Researcher: The target is an antibiotic biosynthesis monooxygenase from Micrococcales, possibly just one domain of it.

Target sequence: MNGLVVVVSLSPANGHREKLLAVCRKYWPGVQEEPGCELFALHEGPESFMVIERWSSRLLWEQHLATADNAALNAELAPLLAEPANVWPLTAVPIGDKSKAIL

Starting minibinder, 64 residues: MQSPEETLEAFIEFMAVFPNNEELARIALRYLEQLKKEASPDDKELNKAIDEFIAELKEKLGIS

What is the site like?

Modeller: Its helical part offers the target's charged Arg58 and Glu62, nonpolar Trp61 and Leu65, and several alanines. The site also takes in target Val8, Asn86 and Val87 on strands, and Pro84 and Ala85 in a loop. All structures and binding effects here are computed, not measured.

Researcher: Would the binder swaps Ala10→Gly in helix 1 and Ile27→Leu in helix 2 together mature affinity?

Modeller: No, they sharply erode predicted affinity. In the starting design, our template, Ala10 rests on target Ala66, and Ile27 on target Trp61, Glu62 and Leu65. The mutant cannot be placed reliably. Glycine may loosen the helix and leucine may fit differently, but the pair doesn't separate those effects.

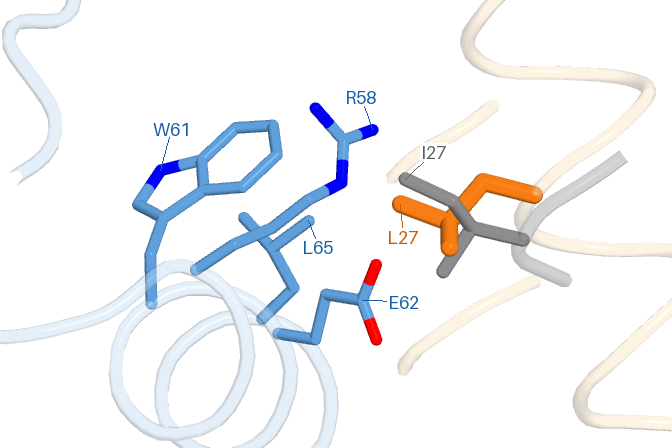
Ile27→Leu beside target Arg58, Trp61, Glu62 and Leu65, with the old side chain gray, the new one orange and target residues blue. The close-ups each come from a single predicted structure, whose polar contacts are dashed; a bond that most other predictions lack is treated as absent in the text.

Researcher: What impact do Pro19→Trp in the loop between the helices and Arg30→His in helix 2 have on binding strength?

Modeller: Predicted strength decreases. The template's Pro19 lies against target Pro84, and its Arg30 forms a salt bridge with target Glu62. The mutant's position is uncertain, but losing proline's rigidity or using a shorter, mostly neutral histidine could each hurt.

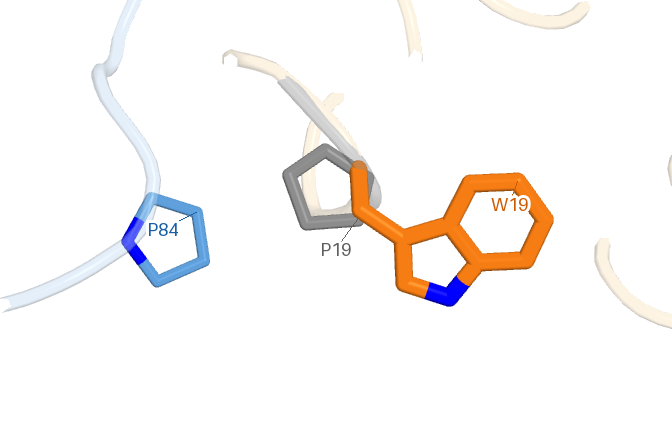
Pro19→Trp with target Pro84.

Researcher: Is binding diminished by Gln2→Pro, near the binder's N-terminus?

Modeller: Yes, it is predicted to diminish. Gln2 hydrogen-bonds to the backbone of target Ala66 and Ala68 and touches Thr67 and Ala68. No dependable arrangement emerges for the mutant. Proline cannot donate hydrogen bonds, which plausibly explains the loss.

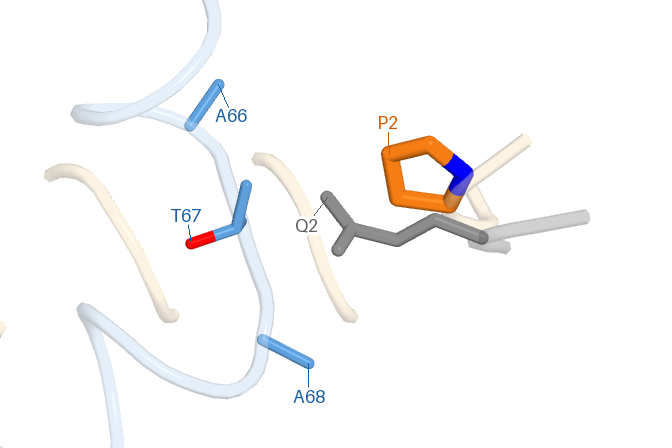
Gln2→Pro with target Ala66, Thr67 and Ala68.

Researcher: Which way does binding move with Glu6→Trp and Thr7→Leu, both in helix 1?

Modeller: Steeply downward, in the prediction. Glu6 sits against target Ala68, while Thr7 only grazes target Ala66. Larger nonpolar side chains may be hard to accommodate there, though the mutant has no trustworthy bound structure to show it.

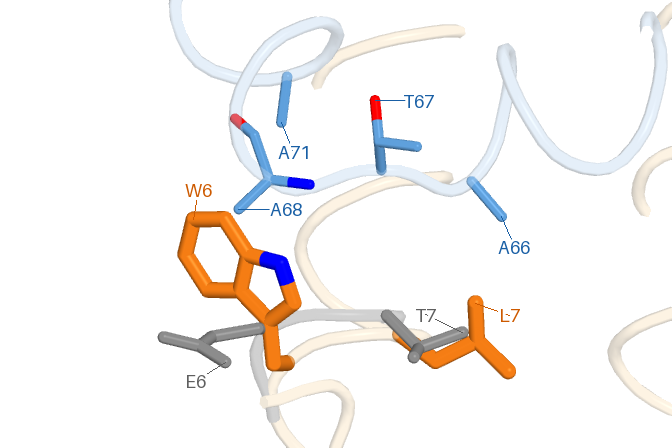
Glu6→Trp and Thr7→Leu with target Ala66, Thr67, Ala68 and Ala71.

Researcher: Would the loop swaps Phe18→Tyr and Pro19→Ile count as affinity-maturing?

Modeller: No, they erode computed affinity. Phe18 nestles among target Val8, Ala85, Asn86 and Val87, and Pro19 meets target Pro84. The new contacts are unclear. Tyrosine's hydroxyl may be costly to bury in this largely nonpolar patch, or isoleucine may change the loop's shape.

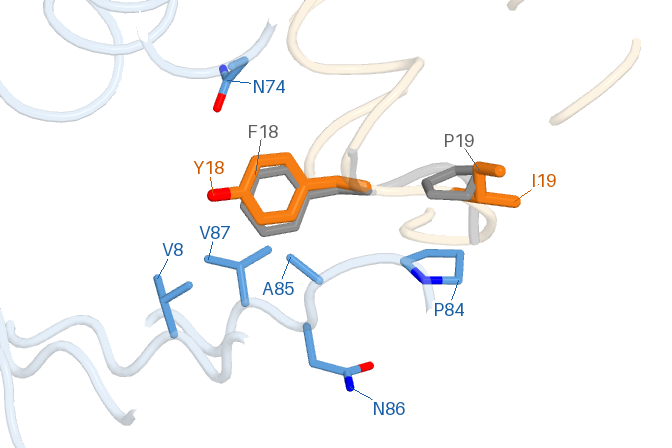
Phe18→Tyr and Pro19→Ile with target Val8, Asn74, Pro84, Ala85, Asn86 and Val87.

Researcher: How does Ile27→Thr alone affect binding strength?

Modeller: Modelled strength decreases. Isoleucine covers target Trp61, Glu62 and Leu65, whereas the mutant finds no convincing placement. Threonine is similarly branched but smaller and polar, so it probably suits the tryptophan and leucine less well.

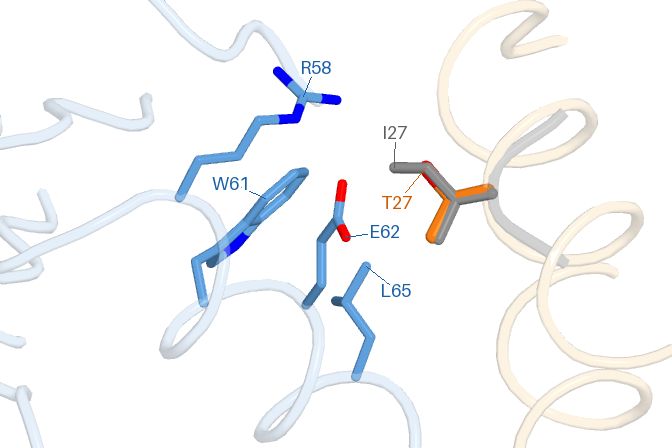
Ile27→Thr with target Arg58, Trp61, Glu62 and Leu65.

Researcher: Is binding diminished with Gln2→Val and Ala10→Leu?

Modeller: Yes, predicted binding is greatly diminished. In the template, Gln2 bonds to the target backbone and Ala10 sits on target Ala66; where the mutant sits is unresolved. Valine's side chain cannot make those hydrogen bonds, and leucine may be too bulky for alanine's place. Either or both could be responsible.

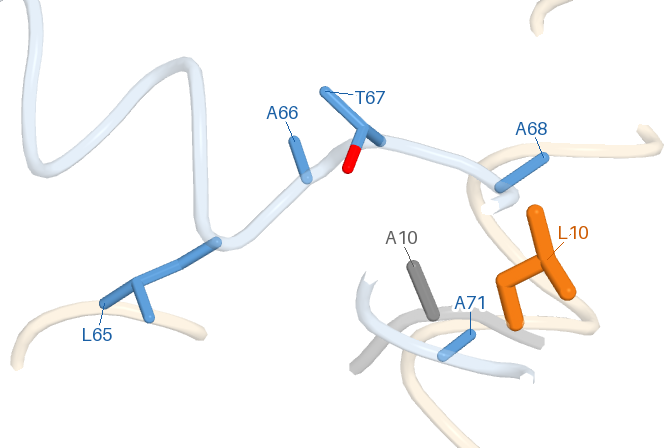
Ala10→Leu with target Leu65, Ala66, Thr67, Ala68 and Ala71.

Researcher: In which direction does Tyr31→Trp, in helix 2, move binding?

Modeller: Upward: predicted binding improves, and this mutant becomes the template. Tyrosine contacts target Glu62 and Ala66. Tryptophan keeps both, reaches target Gln63 and adds a hydrogen bond to Glu62. Its larger ring system seems to cover more of the target helix while supplying an NH donor.

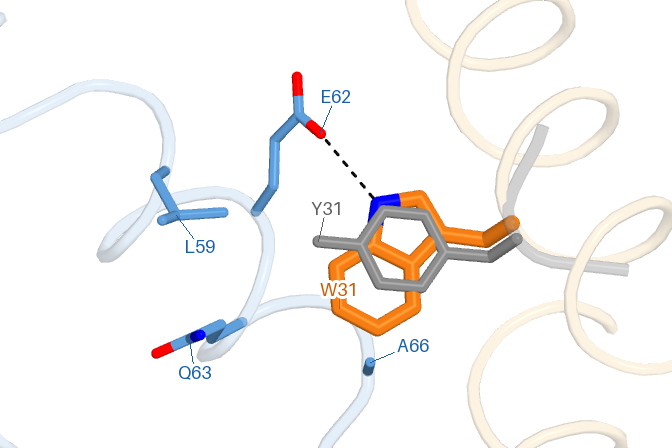
Tyr31→Trp with target Leu59, Glu62, Gln63 and Ala66.

Researcher: Would Ile27→Thr mature affinity on this template?

Modeller: No, it again erodes predicted affinity. This time the contacts can be read: threonine hydrogen-bonds to target Arg58 and still touches Glu62, but gives up Trp61 and Leu65. The binder's Arg30 also ends up near target Arg58, bringing two positive charges together. The new hydrogen bond apparently cannot pay for the lost nonpolar contact and possible repulsion.

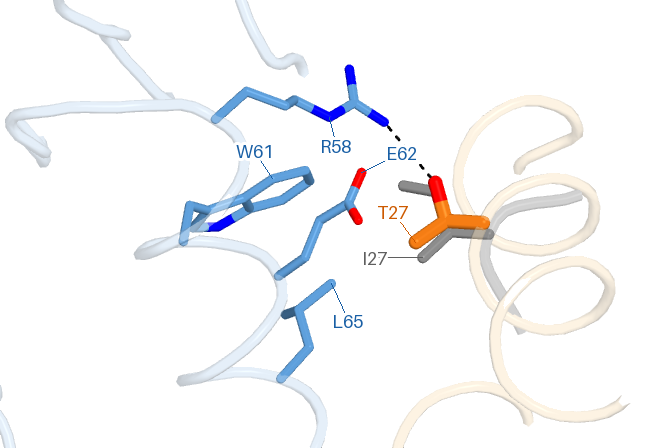
Ile27→Thr beside target Arg58, Trp61, Glu62 and Leu65.

Researcher: What is the impact of Trp31→Gly on binding strength?

Modeller: Computed strength decreases sharply. Glycine has no side chain to replace tryptophan's hydrogen bond to target Glu62 or its coverage of Glu62, Gln63 and Ala66, and it may also destabilize helix 2. The mutant settles into no reliable complex.

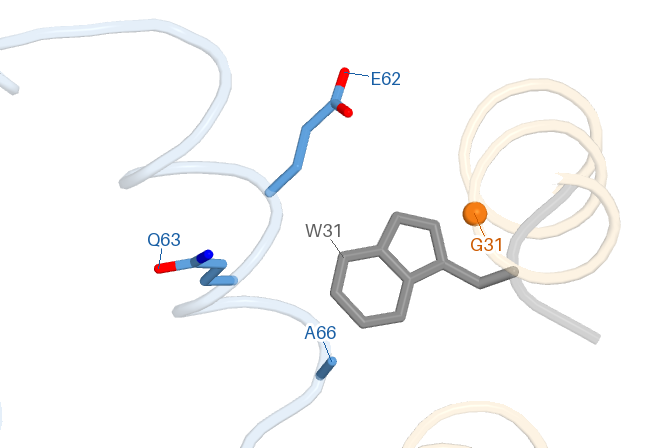
Trp31→Gly with target Glu62, Gln63 and Ala66.

Researcher: Is binding diminished by Ala16→Leu in helix 1 together with Leu35→Ala in helix 2?

Modeller: Yes, it is expected to diminish. Neither original residue makes lasting contact with the target. Leu16 just brushes target Ala78, and Ala35 stays out of the interface. Elsewhere, the binder's Phe11 gains contact with target Leu65, but its Gln2 loses both the hydrogen bond and the packing with target Ala68. That loss may matter, or Leu35 may help support the binder's own fold.

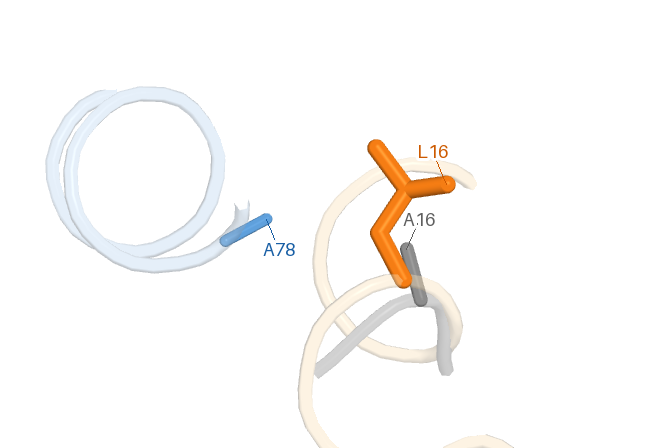
Ala16→Leu with target Ala78.

Researcher: Which way does binding go with Arg30→Trp?

Modeller: Downward: modelled binding deteriorates badly. Arginine pairs with the negative charge of target Glu62, while tryptophan is bulky and uncharged, and the mutant's placement is doubtful. With only one swap here, the result suggests that the salt bridge is worth more than an extra aromatic ring.

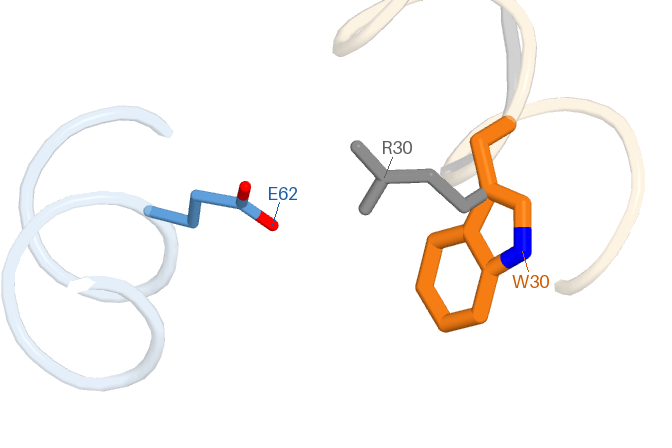
Arg30→Trp with target Glu62.

Researcher: Would Phe18→Asp with Arg30→Leu be an affinity-maturing change?

Modeller: No, it severely erodes predicted affinity. Aspartate puts a charge where phenylalanine meets the patch around target Val8 and Val87, and leucine removes the charge that pairs with target Glu62. Both look like chemical mismatches, although no credible complex emerges and their shares of the loss cannot be separated.

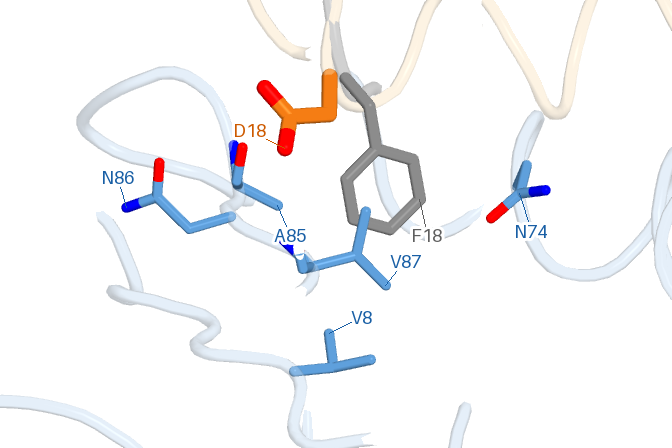
Phe18→Asp, with the mutant laid onto the template's pose, beside target Val8, Asn74, Ala85, Asn86 and Val87.

Researcher: How do Glu5→Lys and Phe14→Val, both in helix 1, affect binding strength?

Modeller: Predicted strength increases greatly, and this mutant, which keeps Trp31, becomes the template. Position 5 has no persistent target contact with either residue. Phe14 lies against target Leu65, whereas valine only skims Leu65, Asn70 and Asn74. The binder's Phe11 now meets target Leu65, and its Ile27 no longer does. These contacts don't explain so large a gain. Valine might let helix 1 seat more comfortably, or lysine might improve the binder's charge balance, but neither swap appears alone.

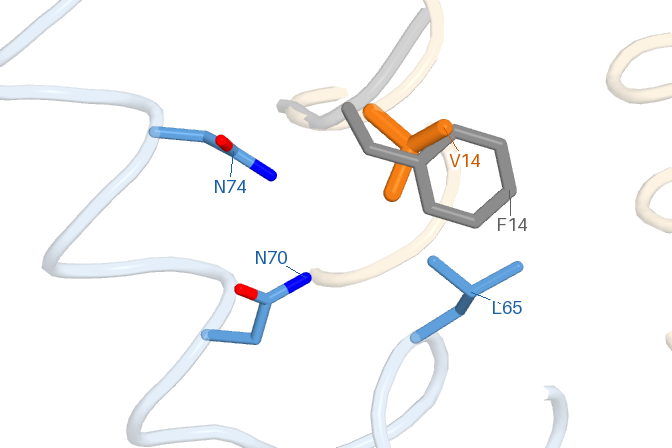
Phe14→Val with target Leu65, Asn70 and Asn74.

Researcher: Is binding diminished when this template takes Gln2→Pro and Ala16→Leu?

Modeller: Yes, computed binding is diminished. Leu16 rests on target Ala78, a contact alanine lacks. Proline, however, only grazes target Ala66, giving up glutamine's backbone hydrogen bonds and its contact with target Thr67 and Ala68. Since Gln2→Pro alone also sets back the starting design, it is the likelier cause.

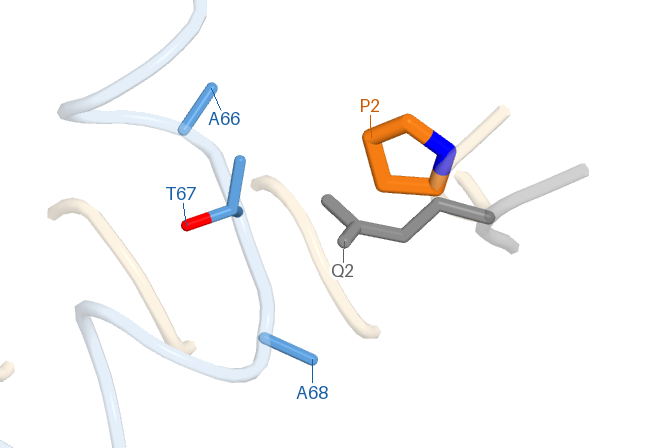
Gln2→Pro beside target Ala66, Thr67 and Ala68.

Researcher: For Ala10→Gly alone, what is the direction of any change?

Modeller: Strongly downward, by prediction. Alanine's methyl group sits on target Ala66, while glycine makes only faint contact with Leu65, Ala66, Thr67 and Ala71. The binder's Gln2 also stops packing against target Ala68. That small methyl probably both fills a close-fitting space and steadies helix 1.

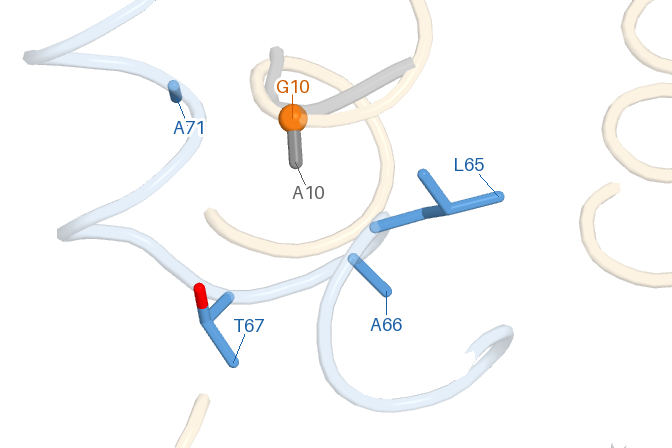
Ala10→Gly with target Leu65, Ala66, Thr67 and Ala71.

Researcher: Which design comes out best overall?

Modeller: The template carrying Glu5→Lys, Phe14→Val and Tyr31→Trp. It is predicted to bind far better than the start, with a confidently modelled interface.

Final sequence: MQSPKETLEAFIEVMAVFPNNEELARIALRWLEQLKKEASPDDKELNKAIDEFIAELKEKLGIS

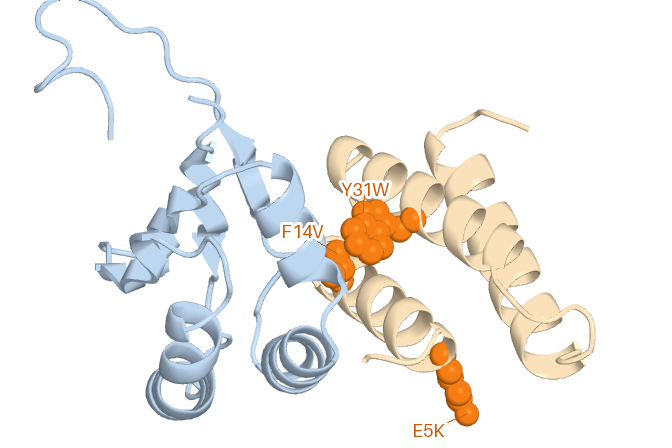
The whole final complex, with the target pale blue, the binder pale orange and the side chains that differ from the start as orange spheres.

Researcher: So what does this target want from a binder?

Modeller: In binder helix 2, the predictions favor a positive Arg30 and a large, hydrogen-bonding Trp31, both engaging target Glu62, with nonpolar Ile27 against target Trp61. The binder's Leu24 also meets that tryptophan, and its Glu23 pairs with target Arg58, though no swap tests either.

Toward the binder's N-terminus, they favor a hydrogen-bond donor, Gln2, for the target backbone, and small Ala10 against target Ala66. The smaller Val14 is favored together with Lys5. In the binder's loop, they favor aromatic Phe18 by target Val8 and Val87, and Pro19 on target Pro84, although that evidence comes only from paired swaps.

The predictions disfavor glycine at binder positions 10 and 31, proline at 2, polar threonine at 27 and loss of the charge at 30. Paired swaps also suggest avoiding extra bulk at 6, 7 and 10, and polar groups at 18.